# Fitting a minibinder to a helical face of cindoxin

How can a small protein cover a nonpolar patch that is ringed with charge? This site on cindoxin, from Alphaproteobacteria, sets valine, leucine and phenylalanine among acidic and basic side chains. A binder has to exclude water from the first group without leaving the second buried and unpaired.

Target sequence: MAKHVTILVGTMTGTAEIVAEEIKAMLDAETAIGSEIHPMDSLDAGILAAGGDFLIVTSTYGQGDVPDNARGFFEDVARTRPDLEQVRFAVAGLGDSTYQDTFNHAGEKFEVLLTGLGATRVAGRLKHDASGDTLAEDAAVEWARDAVASFEEARAEAA

The starting binder has 71 residues and meets the site with two helices and a loop.

Starting sequence: SPYSIDEQIEILEGFEMFVAKILLGYFIEVPPNGAGEPKDYLSPEDLFSFQFYFSAYEKTDDEIQRLKALR

This is the structural model for those sequences.
Amino acid sequence: MAKHVTILVGTMTGTAEIVAEEIKAMLDAETAIGSEIHPMDSLDAGILAAGGDFLIVTSTYGQGDVPDNARGFFEDVARTRPDLEQVRFAVAGLGDSTYQDTFNHAGEKFEVLLTGLGATRVAGRLKHDASGDTLAEDAAVEWARDAVASFEEARAEAA
Amino acid sequence: SPYSIDEQIEILEGFEMFVAKILLGYFIEVPPNGAGEPKDYLSPEDLFSFQFYFSAYEKTDDEIQRLKALR
């Protein structure tokens, strides 16, 4: 069976959705890995229930808040506290350091939530800074290339 | 260290998960509208504990990434 990565998107302005589309385009062009993009606005914890490989792509709202479209999903996972031992994940956080001086970045919140529920983080969080010289989509594609290789290693070790 | 790099990573990953579970027990939950900072909804005592465990989580994660780069 073909391998699969589920891409979950939290965004206010659409940037994380564009980034997720570029990650999927890379996976389609460069790998045999299937992928689906799911905006978070109608999700609940059930999408994590079967386990699998997940990329979380999220922007930061305001001073570190999760985006509006991610709030319901985040709350449902935090409230129901499913066992995520069959979940592997990595987080891409998109932000702007001229505004990021708080503890609570959206990406950090997702990382702590999933890790605390038993999920395996397979790669370090991407912390992309829009104030820098790189495009978010370019950085995220490079990061995703490494993250998906790490999913394969994690699955092989678990077997 | 008497532990291999891989063994050190495993130990730290276990500790990271333990700390993450503590953070969930304190303060990963957000208000129903999805907005807020821990300083705005936690008591001073709970905020101090949150900041302590959050720092531990971040330092543990930094060390895990450093060790993975050495493999």

All structures and binding outcomes here are computed predictions, not laboratory measurements. Each variant edits the binder and is compared with the running best, initially the starting design.

## P31R and P32H

Binder P31 has no lasting target contact, and P32 only grazes target E75. What follows from replacing both first-helix prolines with larger polar residues?

The variant scores level with the running best. R31 finds no partner and H32 still only grazes E75. Elsewhere, binder F27 reaches target F74 while the loop loses backbone hydrogen bonds, possibly an even trade.

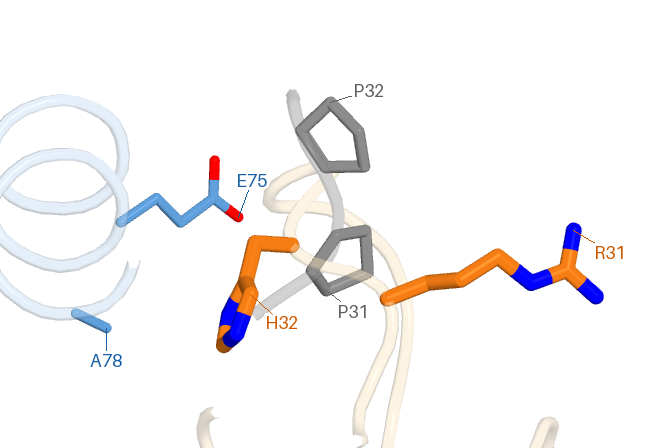
P31R and P32H near target E75 and A78, with the old binder overlaid on the new pose, old side chains gray, new ones orange and target residues blue. Only one of the repeated predictions is pictured each time, with dashes for its possible hydrogen bonds; only those that persist from model to model count as bonds in the text.

## E37R and Y57R

Binder E37, in the loop, rests against target Q63 and T102. Y57, in the second helix, touches target V112 and hydrogen-bonds to E111. How do two arginines compare?

They are expected to make little difference. R37 forms a salt bridge with target D65, and R57 with E108 and E111. However, R57 also approaches positive R121 and R125, and the shifted pose loses first-helix contacts, which may cancel the gains.

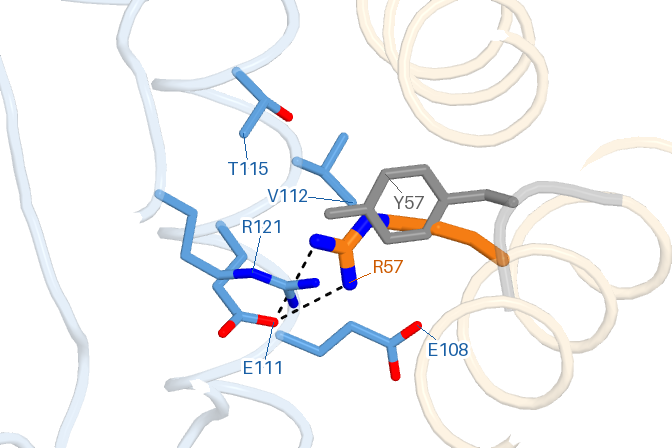
Y57R beside target E108, E111, V112, T115 and R121.

## E58R

Binder E58, in the second helix, sits near another acid, target E108. Does reversing its charge matter?

Predicted binding hardly changes. R58 makes a salt bridge with E108, but water competes well for surface charges, so the pair may be worth little.

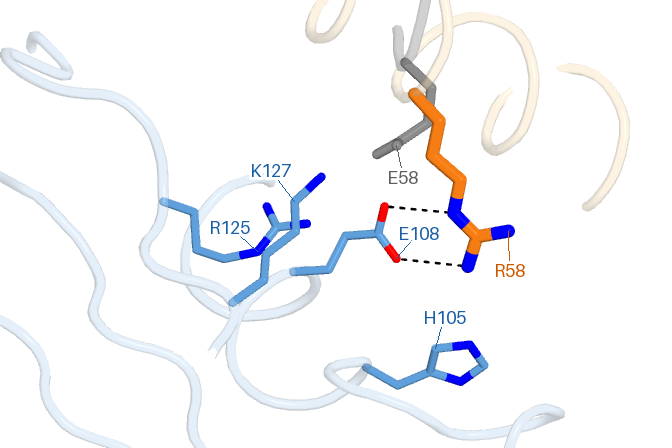
E58R among target H105, E108, R125 and K127.

## F54Y

Binder F54, on the same helix, lies against target E108. What does adding a hydroxyl do?

It is expected neither to help nor to hurt. Y54 keeps the contact and hydrogen-bonds to E108, perhaps merely replacing bonds to water.

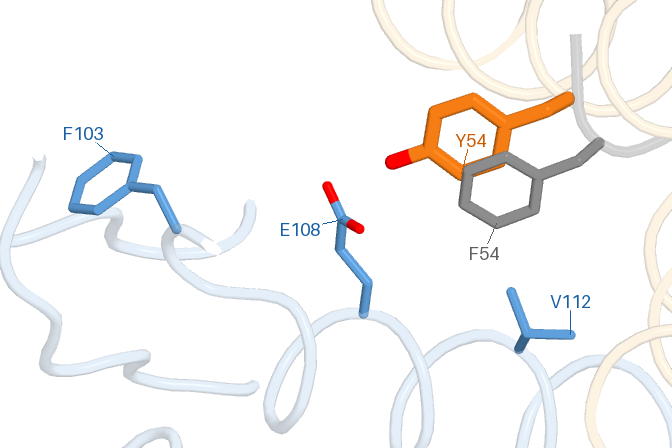
F54Y near target F103, E108 and V112.

## E16T and M17S

In the binder's first helix, E16 pairs with target R121 and M17 touches target G118. How do short polar replacements fare?

They score about the same as the running best. Both contacts disappear and the new residues only brush target T115, suggesting that the original pair contributes little.

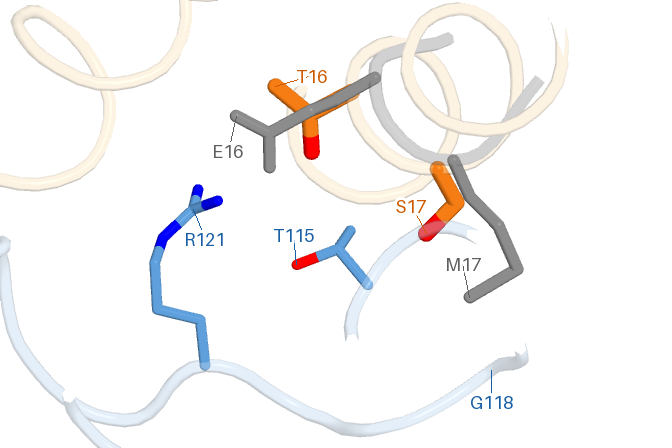
E16T and M17S near target T115, G118 and R121.

## V30M

Binder V30, in the first helix, has no consistent partner. What happens with the longer methionine?

The variant scores roughly level. M30 reaches target F74 and E75, but the pose shifts and binder G36 loses its backbone hydrogen bonds to target D65 and K109. The losses may offset the added packing.

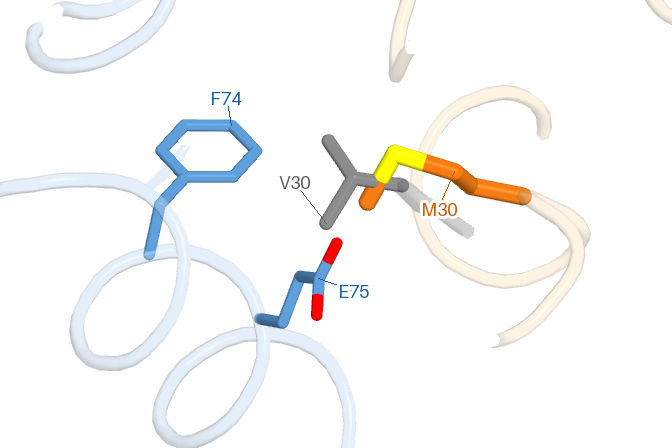
V30M beside target F74 and E75, with the old binder overlaid on the new pose.

## A35W and E37Y

In the binder's loop, A35 skims target D65 and R71, while E37 meets Q63 and T102. What do two aromatic rings change?

Little, in predicted binding. W35 settles against target F74, E75 and A78, but Y37 has no stable partner and binder G36 loses its hydrogen bonds. The loop seems to exchange one attachment for another.

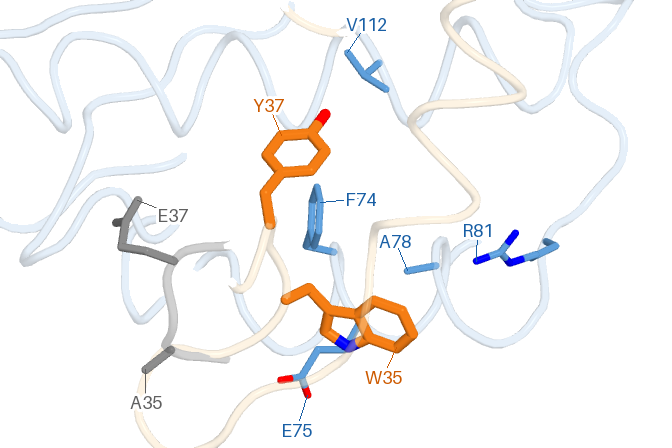
A35W and E37Y with target F74, E75, A78, R81 and V112, the old binder overlaid on the new pose.

## N33Q

Binder N33, at the end of the first helix, lightly touches target R71 and E75. Does lengthening this amide matter?

No appreciable effect is expected. Q33 holds no lasting contact, which suggests the original light touch adds little.

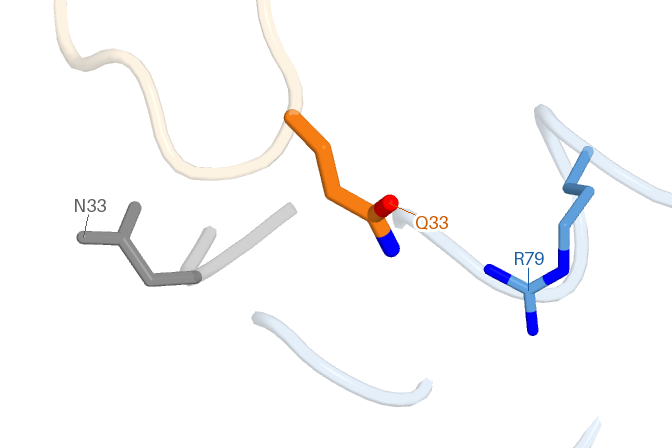
N33Q near target R79, with the old binder overlaid on the new pose.

## E29L

Binder E29, also in the first helix, has no regular target contact. How does nonpolar leucine compare?

The two score alike. L29 also lacks a partner, so it presumably buries no extra target surface.

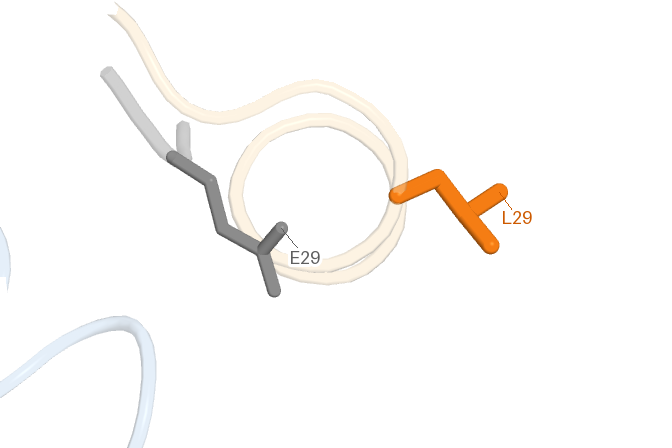
E29L, with the old binder overlaid on the new pose and no target residue near enough to draw.

## E37K

Binder E37 lies against target Q63 and T102. What happens with lysine in this loop position?

The edit is expected to hurt, and the starting design remains the running best. The variant cannot be placed reliably on the target, so contacts offer no explanation. Charge reversal alone is a doubtful cause, since the earlier variant containing E37R scores level.

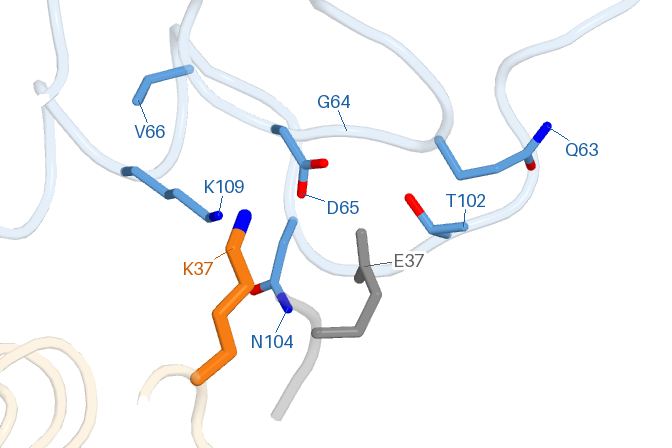
E37K overlaid on the earlier design's pose, near target Q63, G64, D65, V66, T102, N104 and K109.

## P32D

Binder P32 makes only glancing contact with target E75. What does aspartate do here?

It scores above the running best and is carried forward. D32 itself still only grazes E75, but the pose shifts: binder A20 meets target V112, F27 meets F74, and A35 meets R71, while a few other contacts lapse. Removing proline's backbone constraint may let the helix settle differently. That is at most a partial explanation, since P31R with P32H also removes it and brings no gain.

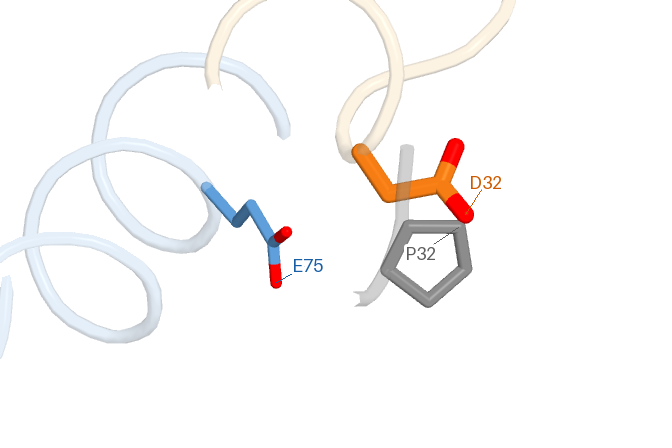
P32D beside target E75.

## P31V

Binder P31 now brushes target E75. How does valine fare next to the new aspartate?

It is expected to help greatly, and this variant becomes the running best. V31 nestles against target E75, A78 and R79. The pose shifts again, and binder E37 forms salt bridges with target R71 and K109.

Valine restores the backbone NH that proline lacks and offers a compact nonpolar surface, which probably suits alanine and the carbon stems of the charged neighbors. Arginine found no such contact at this position, though it was tried beside H32.

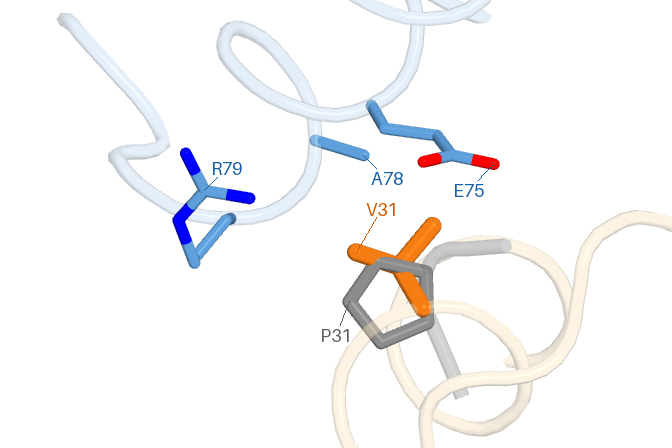
P31V against target E75, A78 and R79.

## D32N

In the current pose, binder D32 forms a salt bridge with target R81. What if it keeps its size but loses its charge?

The variant scores about level, so D32 stays. N32 gives up the bridge and only skims target R79, implying that the charge pair is dispensable.

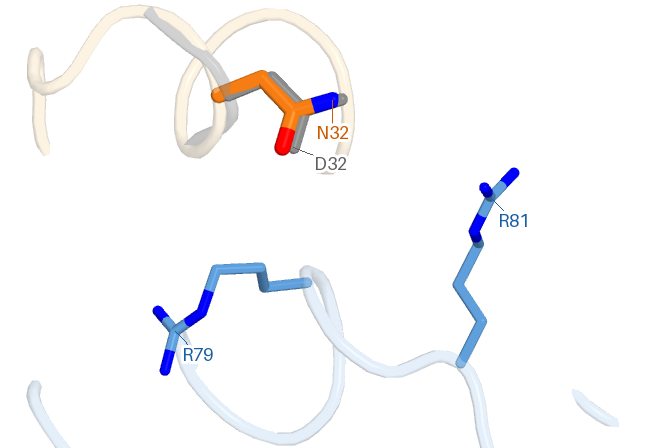
D32N near target R79 and R81.

## L24F and D32Y

Binder L24, in the first helix, sits against target G116 and L117, while D32 pairs with R81. What comes of making both aromatic?

The variant scores far below the running best. F24 adds target L113 and Y32 meets R79, but the pose moves. Binder K21 loses its hydrogen bond to the backbone of target G116, and V31 loses R79. A rigid ring at position 24 may disturb a close fit between helices, although the two edits cannot be separated.

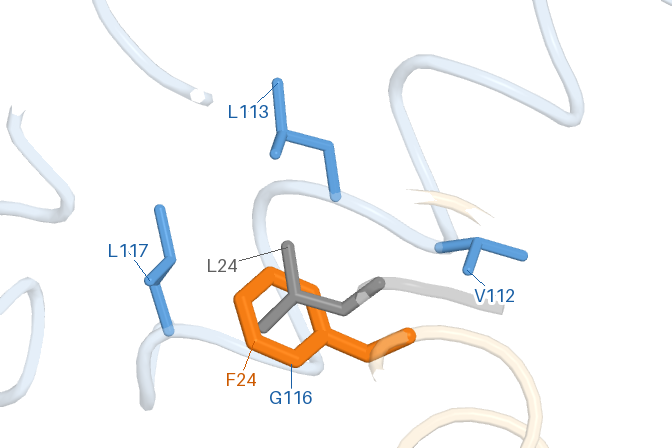
L24F beside target V112, L113, G116 and L117.

## F27D and D62E

Binder F27, in the first helix, contacts target F74, K109 and V112. D62, in the second, pairs with target K127. How do these acidic replacements fare?

Together they are expected to hurt badly. D27 retains only F74 of those partners and lies near negative target E108, whereas E62 preserves the salt bridge. Exchanging a nonpolar ring for a poorly placed charge is the likelier cause, though neither edit is tested alone.

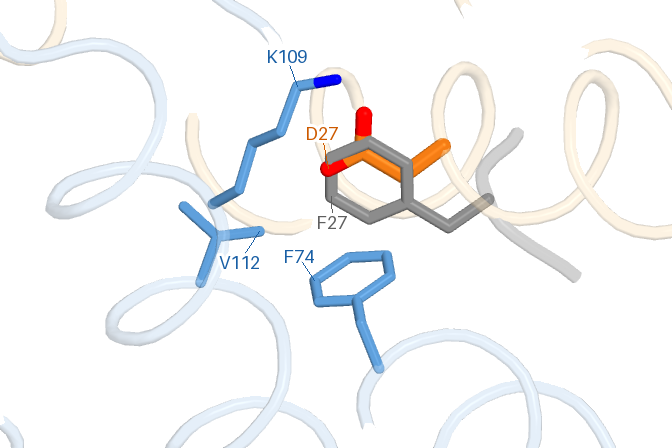
F27D among target F74, K109 and V112.

## D32Q and A35G

Binder D32 pairs with target R81, and A35 grazes E75. What do a neutral amide and a more flexible loop change?

Predicted binding stays much the same, and neither edit is kept. Q32 has no lasting partner, G35 still grazes E75, and the backbone of binder G36 hydrogen-bonds to that glutamate. Again the R81 bridge appears optional.

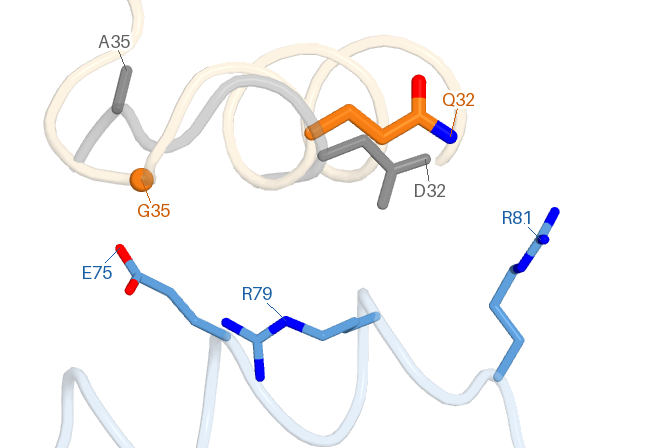
D32Q and A35G near target E75, R79 and R81.

## A20I and F50Y

Binder A20, in the first helix, just reaches target V112, T115 and G116. F50, in the second, has no consistent contact. What does enlarging both do?

The pair scores far above the running best, and both edits are carried forward. I20 fits against target V112 and T115, binder L24 gains target L113, and Y50 only brushes K109. Isoleucine plausibly fills space that alanine leaves empty, but a contribution from tyrosine cannot be excluded.

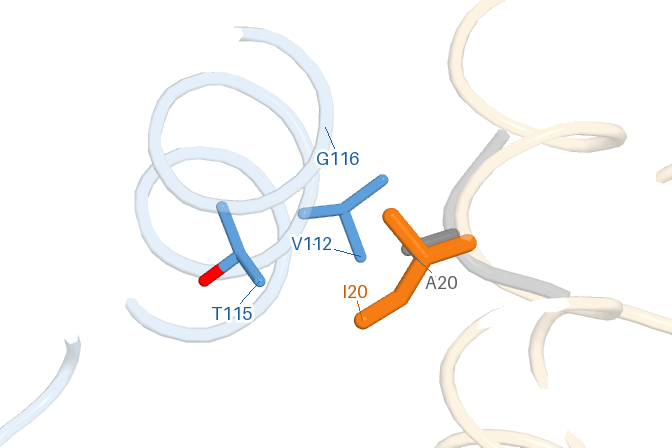
A20I beside target V112, T115 and G116.

## E37R

Binder E37 now pairs with target R71 and K109 and hydrogen-bonds to the V66 backbone, but also presses against acidic D65. How does the opposite charge compare?

It scores about the same, so E37 stays. R37 pairs with D65 instead, and binder K39 gains a hydrogen bond to target Q63. This mixed patch apparently offers partners to either glutamate or arginine.

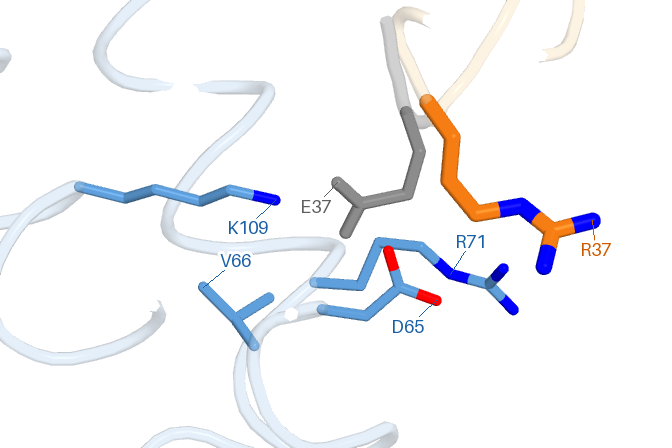
E37R among target D65, V66, R71 and K109.

## I20F

Binder I20 rests on target V112 and T115. What does a larger, aromatic side chain do?

It is expected to hurt, and is not kept. F20 retains both contacts and adds target R121, with further contacts appearing elsewhere, so the contacts do not explain the decline. A flat ring may simply fit less comfortably than branched isoleucine.

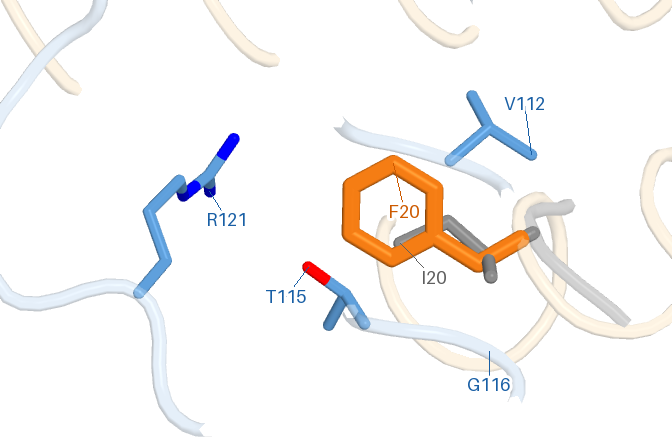
I20F near target V112, T115, G116 and R121.

## What this target wants from a binder

The best design overall carries A20I, P31V, P32D and F50Y. It scores far above the start, and its interface is predicted with confidence.

Final sequence: SPYSIDEQIEILEGFEMFVIKILLGYFIEVVDNGAGEPKDYLSPEDLFSYQFYFSAYEKTDDEIQRLKALR

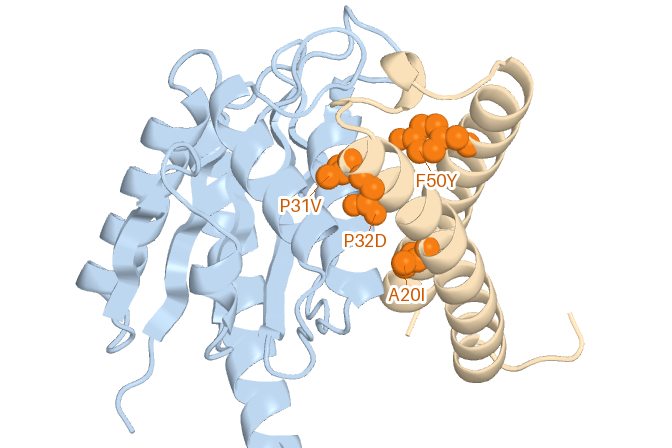
The final complex, with the target pale blue, the binder pale orange and side chains that differ from the start as orange spheres.

The predictions favor a well-fitted nonpolar stripe along the binder's first helix. I20, L23, L24 and F27 cover the target surface around F74, V112, L113, T115 and L117, and V31 extends the stripe to E75, A78 and R79. The preferred design has branched aliphatic side chains at 20, 24 and 31, an aromatic ring at 27, and no proline at 31 or 32. Aspartate, asparagine and glutamine all appear acceptable at 32.

On the binder's second helix, F54 and Y57 lie against the region around target E108, while D61 and D62 pair with target R121 and K127. In the loop, glutamate and arginine at 37 score alike. Extra polar pairings at 54 or 58 bring no predicted gain where tested.

The predictions disfavor phenylalanine at 20, lysine at 37 in the starting design, and especially the combinations L24F with D32Y and F27D with D62E. On this surface, the shape of the nonpolar fit appears to matter more than added bulk or additional salt bridges.